# Reading a minibinder's interface with a CD209 antigen-like protein

The starting design is a helical minibinder of 78 residues. It rests its first two helices against a surface made mostly of loops on its target, CD209 antigen-like protein C isoform X3 from Phyllopteryx taeniolatus.

Starting design: QPPTPGQIRRREAMKKANKRLWDLPHNEKFGDISNKIGDLIEEAATNPDMPAAEYDKILKEVLALLDELEAKLAAAAQ

Target: MTVKLQWNGINPNVTCHGCQPKEEQEQQQDLLYKQVCDTKKENPINCCRHGWFRHASNCYLPYREKRKNWKDAQNHCESMNSLLVKIETDDEQAFLTDLVDDHDLQPSAWIGLNDIEVEGQFKWVDGTDLSDLTFWEPKEPNNNHEVHGQDCVTIKARKKAKKSNKRNKKDVKWYHSWDDVICNARRYFMCKACILCDYLD

On binder helix 1, K15 pairs with target E119, N18 hydrogen-bonds to target N184, and W22 nestles against target K71, I116 and C183. On helix 2, D39 and E42 form salt bridges with target R186 and R187. All structures and outcomes here are computed predictions, and real binding may differ.

## R11→P/D39→E/E42→M

Q: Binder R11 leans on target V147, while D39 and E42 hold the two target arginines. Would R11→P/D39→E/E42→M disrupt binding?

A: Yes, predicted binding is severely disrupted, and no reliable pose emerges. Proline may distort helix 1, and methionine cannot form a salt bridge.

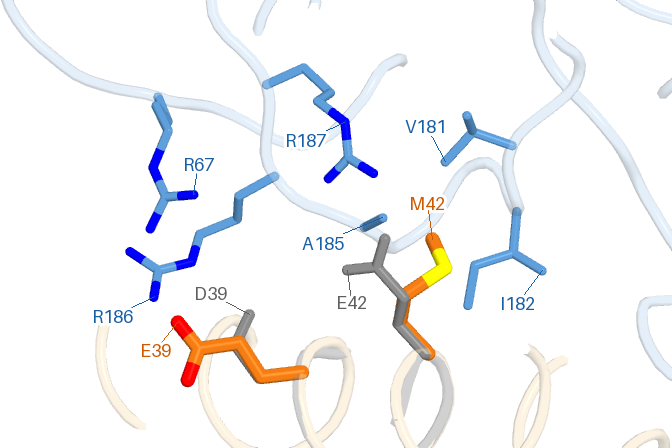
E42→M and D39→E overlaid on the earlier pose near target R186 and R187, with old side chains gray, new ones orange and target residues blue. The close-ups each come from a single predicted structure, whose polar contacts are dashed; some don't hold up in repeat predictions, and the text doesn't count them.

## N18→H/D39→S

Q: Binder N18 hydrogen-bonds to target H148 and N184, and D39 pairs with target R186. What is the net effect of N18→H/D39→S?

A: A large predicted loss, with the binder's placement uncertain. Histidine may crowd the site, and serine lacks aspartate's charge.

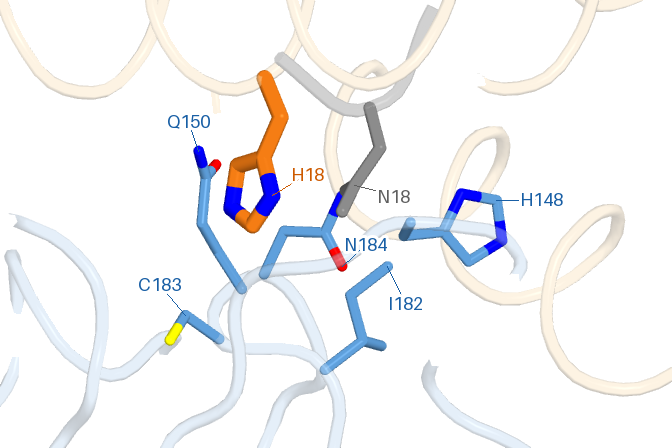
N18→H beside target H148 and N184.

## R11→Q/E42→D/A45→V

Q: Binder R11 meets target V147, which A45 only grazes, and E42 contacts target I182, A185 and R187. Would R11→Q/E42→D/A45→V bind more weakly or more strongly?

A: Probably neither; the predictions are roughly equal, so the starting design remains the current lead. D42 keeps the bridge to target R187, suggesting that a shorter acid suffices. V45 settles against target V147, while Q11 merely brushes it.

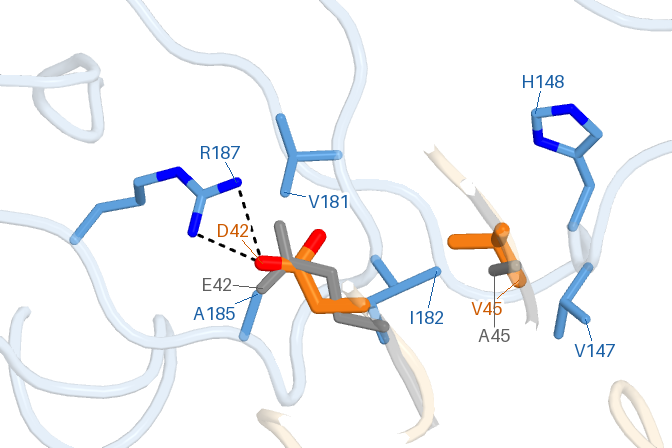
E42→D and A45→V near target V147, A185 and R187.

## W22→F

Q: Binder W22 lies against target K71, I116 and C183, and its backbone hydrogen-bonds to that lysine. Does W22→F make the binder stick better?

A: Yes, modelled binding improves, and this becomes the current lead. F22 keeps the same contacts, so they do not explain the gain. The smaller ring may simply fit more comfortably.

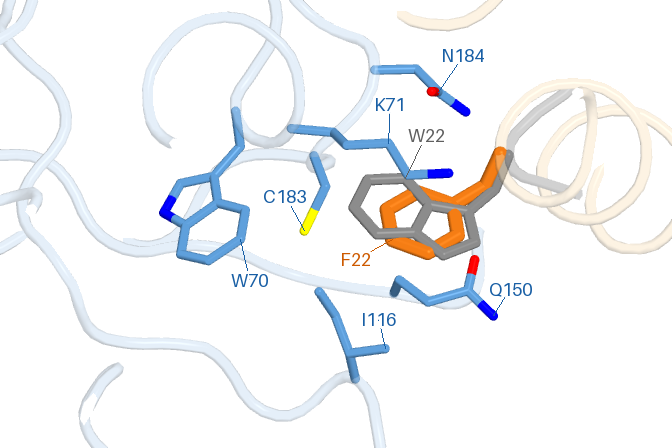
W22→F among target K71, I116 and C183.

## G31→Y

Q: Binder G31, in helix 2, has no lasting target contact. With G31→Y, does the binder become less sticky?

A: Yes, it is predicted to be less sticky. Y31 reaches target D72 and binder Y55 gains a hydrogen bond to target H148, which leaves the loss unexplained. Added contacts need not mean a better design.

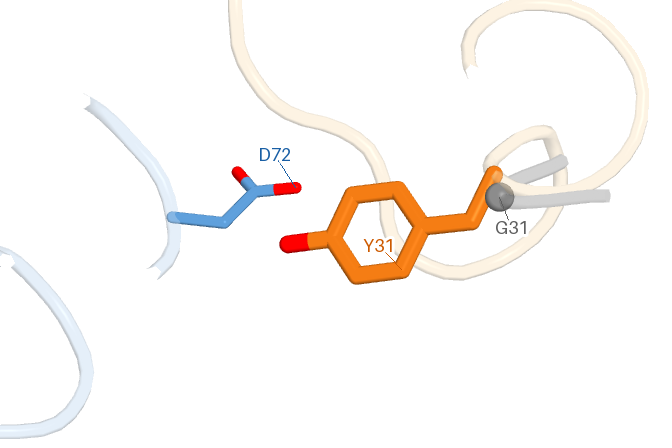
G31→Y beside target D72.

## F22→P/E42→Q

Q: Binder F22 sits against target K71, I116 and C183, and E42 pairs with target R187. Would F22→P/E42→Q disrupt binding?

A: Yes, computed binding falls sharply, with no dependable pose. Proline removes the aromatic ring and glutamine removes the charge, and either could be responsible.

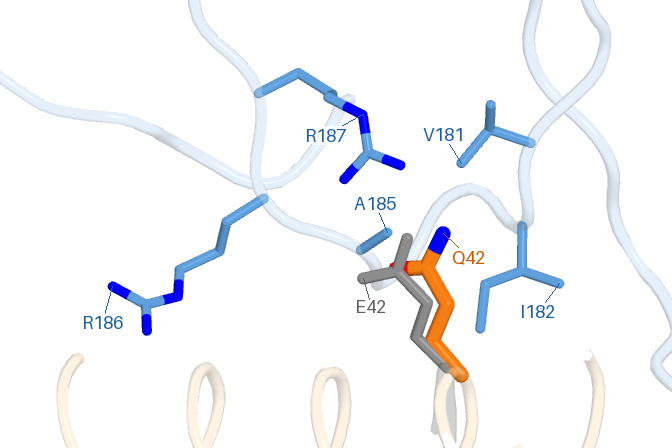
E42→Q overlaid on the earlier pose near target A185 and R187.

## F22→R/I41→Y

Q: Binder F22 covers the patch around target I116, and I41, in helix 2, touches target I182. What is the net effect of F22→R/I41→Y?

A: A large loss in expected binding, and no convincing placement. Arginine may put charge where a nonpolar ring fits better, and tyrosine may be too bulky.

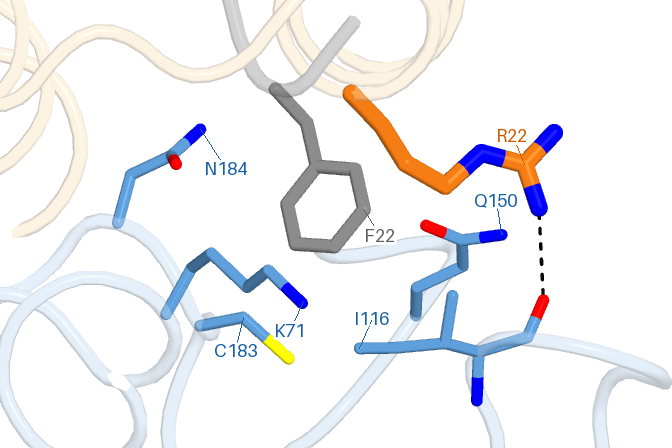
F22→R near target K71, I116 and C183.

## F22→W/D39→E/A44→Q

Q: Binder F22 occupies that same patch, D39 pairs with target R186, and A44 skims target H148. Would F22→W/D39→E/A44→Q bind more weakly or more strongly than the current lead?

A: Far more weakly, by prediction. Yet W22 adds contact with target Q150, E39 keeps its salt bridge, and Q44 grazes target V147. Restoring tryptophan probably contributes, given the earlier comparison, but the contacts do not explain so large a drop.

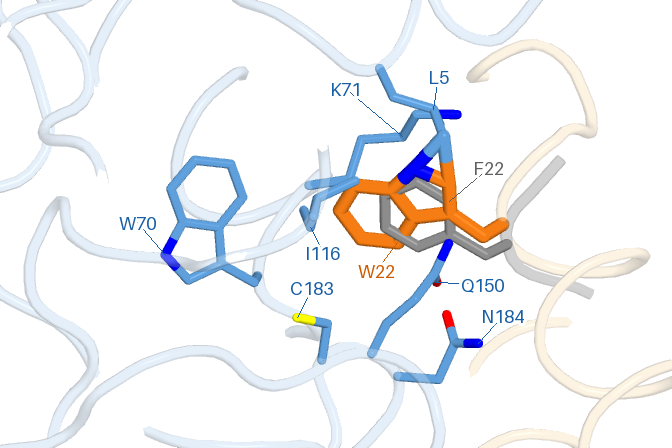
F22→W among target K71, I116, Q150 and C183.

## N18→D

Q: Binder N18 hydrogen-bonds to target N184 and the backbone of target H148. Does N18→D make the binder stick better?

A: No, predicted binding stays roughly level, and the change is not kept. D18 retains the bonds to target N184 but loses target H148, perhaps because aspartate lacks the amide's hydrogen-bond donor. Binder K15 also loses its bridge to target E119.

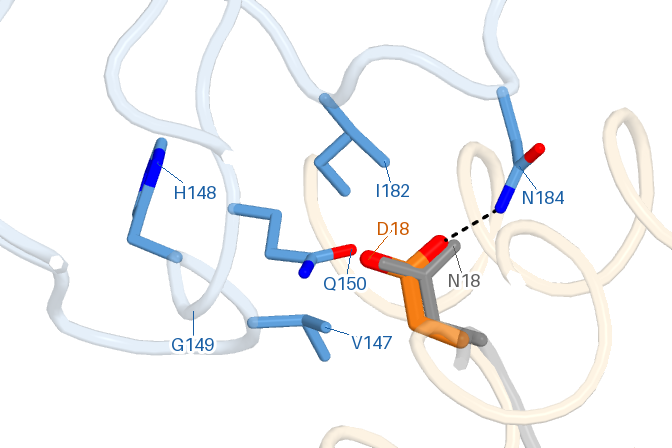
N18→D beside target H148 and N184.

## L24→Y/H26→Y/E42→K

Q: In the loop after binder helix 1, L24 brushes target K71 and H26 hydrogen-bonds to target D72. Binder E42 pairs with target R187. With L24→Y/H26→Y/E42→K, does the binder become less sticky?

A: Yes, far less in the prediction, and its pose is unresolved. Lysine probably repels the target arginine, though the tyrosines may also interfere.

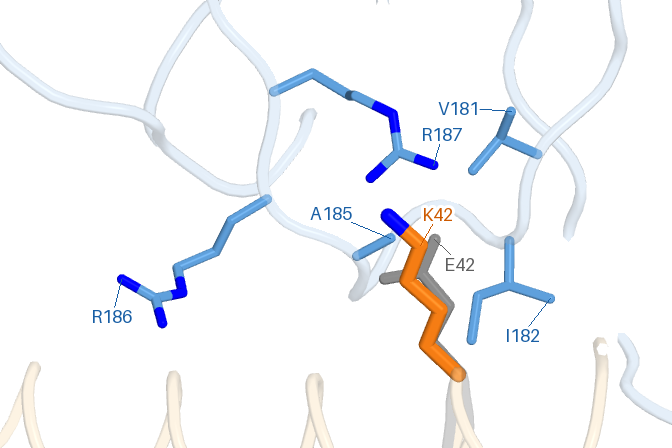
E42→K overlaid on the earlier pose near target R186 and R187.

## N18→D/N35→Y/E54→Q

Q: Binder N18 bonds to target H148 and N184, N35 in helix 2 rests on target R186, and E54 in helix 3 has no lasting target contact. Would N18→D/N35→Y/E54→Q disrupt binding?

A: No, it enhances predicted binding and becomes the current lead. Y35 spreads across target K68, N69 and R186, hydrogen-bonding to target D72 and the N69 backbone. D18 holds target N184, and Q54 stays uninvolved. The tyrosine's ring and hydroxyl plausibly suit this polar patch, but that change is never tested alone.

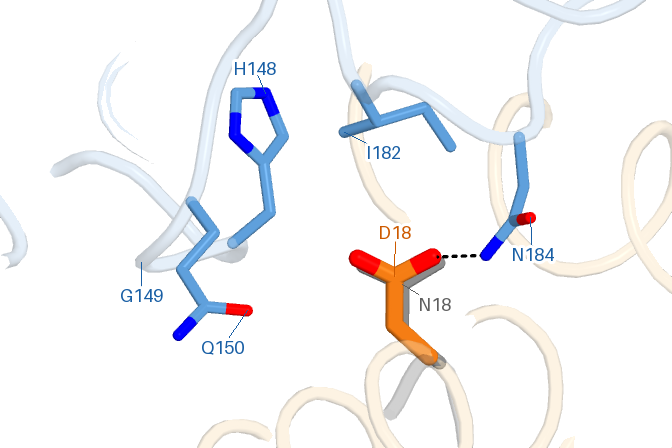
N18→D near target H148, Q150 and N184.

## G31→Y alongside Y35

Q: Binder G31 still has no stable target partner. What is the net effect of G31→Y now?

A: Essentially none is predicted, so glycine stays. Y31 finds no lasting contact, while binder R11 trades target V147 for a salt bridge with target E146. The same change can fare differently in a different background.

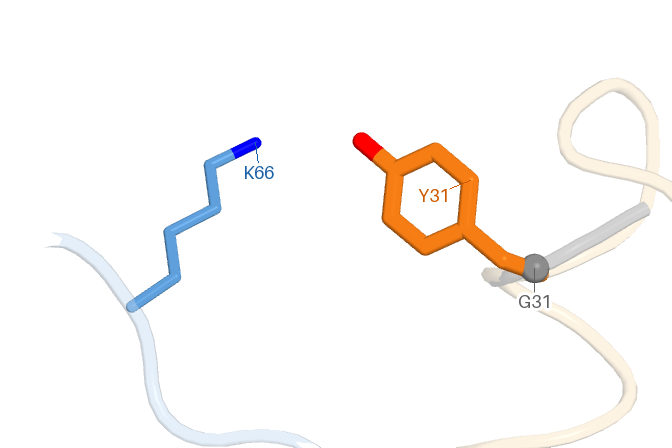
G31→Y with target K66.

## L24→Y/I41→F/E42→I

Q: Binder L24's backbone bonds to target K71, I41 touches target I182, and E42 pairs with target R187. Would L24→Y/I41→F/E42→I bind more weakly or more strongly?

A: Much more weakly, as modelled. Y24 keeps the backbone bond, but the salt bridge disappears. F41 and I42 now meet target N184, while binder D18 and L21 lose contacts there, suggesting that helix 1 is nudged aside.

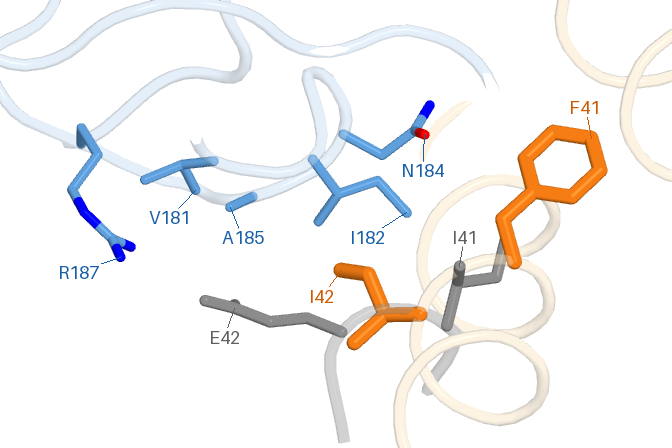
E42→I and I41→F near target I182, N184 and R187.

## Q1→M/L21→F/Y35→E

Q: Binder Q1 has no lasting target contact, L21 touches target N184, and Y35 spans target K68, N69, D72 and R186. Does Q1→M/L21→F/Y35→E make the binder stick better?

A: No, expected binding worsens. M1 stays free and F21 still meets target N184. E35 touches target R186 and pairs with target K66, which may not repay the loss of tyrosine's packing and hydrogen bonds.

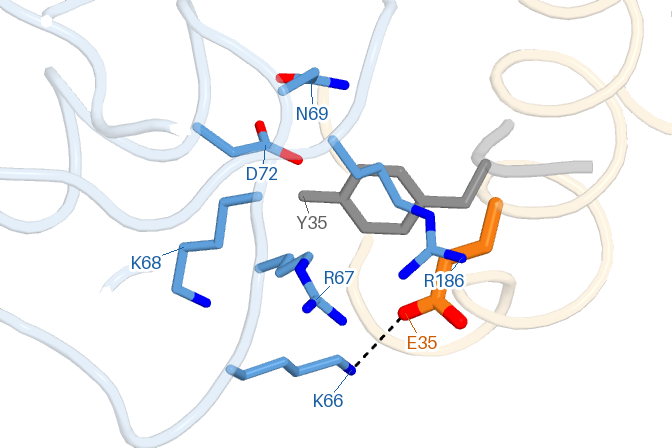
Y35→E among target K66, N69, D72 and R186.

## E42→G/A45→Y

Q: Binder E42 contacts target I182, A185 and R187, and A45 lies against target V147 and H148. With E42→G/A45→Y, does the binder become less sticky?

A: Yes, it is predicted to be much less sticky. Y45 adds contact with target I182, which G42 scarcely reaches. The missing salt bridge and glycine's poor support for helices are plausible causes.

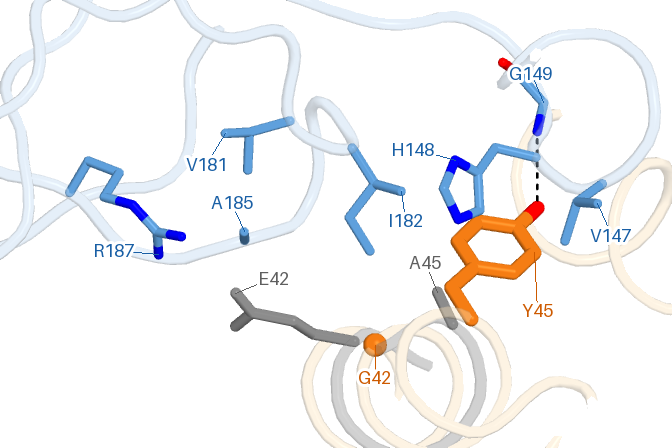
A45→Y and E42→G near target V147, I182 and R187.

## K19→R/A44→V

Q: Binder K19, in helix 1, grazes target Q150, and A44, in helix 2, grazes target V147. Would K19→R/A44→V disrupt binding?

A: No, computed binding improves, making this the current lead. R19 hydrogen-bonds to the backbone of target I116, V44 makes only glancing contact, and binder R11 shifts to target H145 and E146. Arginine's longer reach may help, though neither change is isolated.

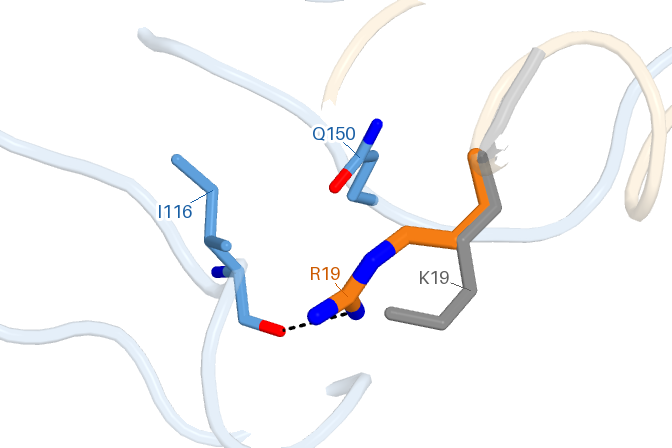
K19→R beside target I116 and Q150.

## L21→I/F22→P/A45→P

Q: Binder L21 touches target N184, F22 covers the patch around target I116, and A45 meets target N144 and V147. What is the net effect of L21→I/F22→P/A45→P?

A: A large predicted loss, without a trustworthy pose. Proline lacks the backbone hydrogen that helices rely on, so both contacting helices may be distorted.

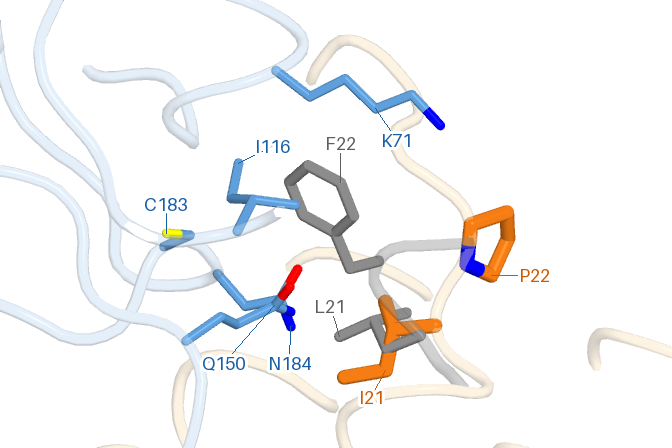
F22→P and L21→I overlaid on the earlier pose near target K71, I116 and N184.

## What this target wants from a binder

The best design carries N18→D/K19→R/W22→F/N35→Y/A44→V/E54→Q. It is predicted to bind far better than the start, with a confidently modelled interface.

Final design: QPPTPGQIRRREAMKKADRRLFDLPHNEKFGDISYKIGDLIEEVATNPDMPAAQYDKILKEVLALLDELEAKLAAAAQ

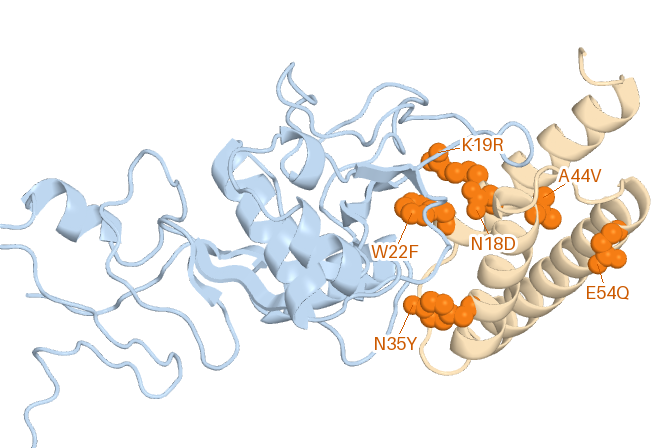
The final complex, with the target pale blue, the binder pale orange and side chains that differ from the start as orange spheres.

The predictions favor aromatic residues at binder positions 22 and 35. Phenylalanine at 22 outperforms tryptophan against target K71, I116 and C183, the only gain traced to a single change. Tyrosine at 35 offers both packing and hydrogen bonds around target N69 and D72.

They also favor acids facing target R186 and R187: aspartate at binder position 39, and glutamate or aspartate at 42. Asparagine or aspartate at 18 holds target N184, arginine at 19 reaches the backbone of target I116, and isoleucine at 41 covers target I182.

The predictions disfavor proline in the contacting helices, large aromatics at binder position 41, replacing D39, and losing the ring at 22 or the negative charge at 42. Each of these warnings comes from variants with several changes, so it reflects a recurring pattern rather than an isolated effect.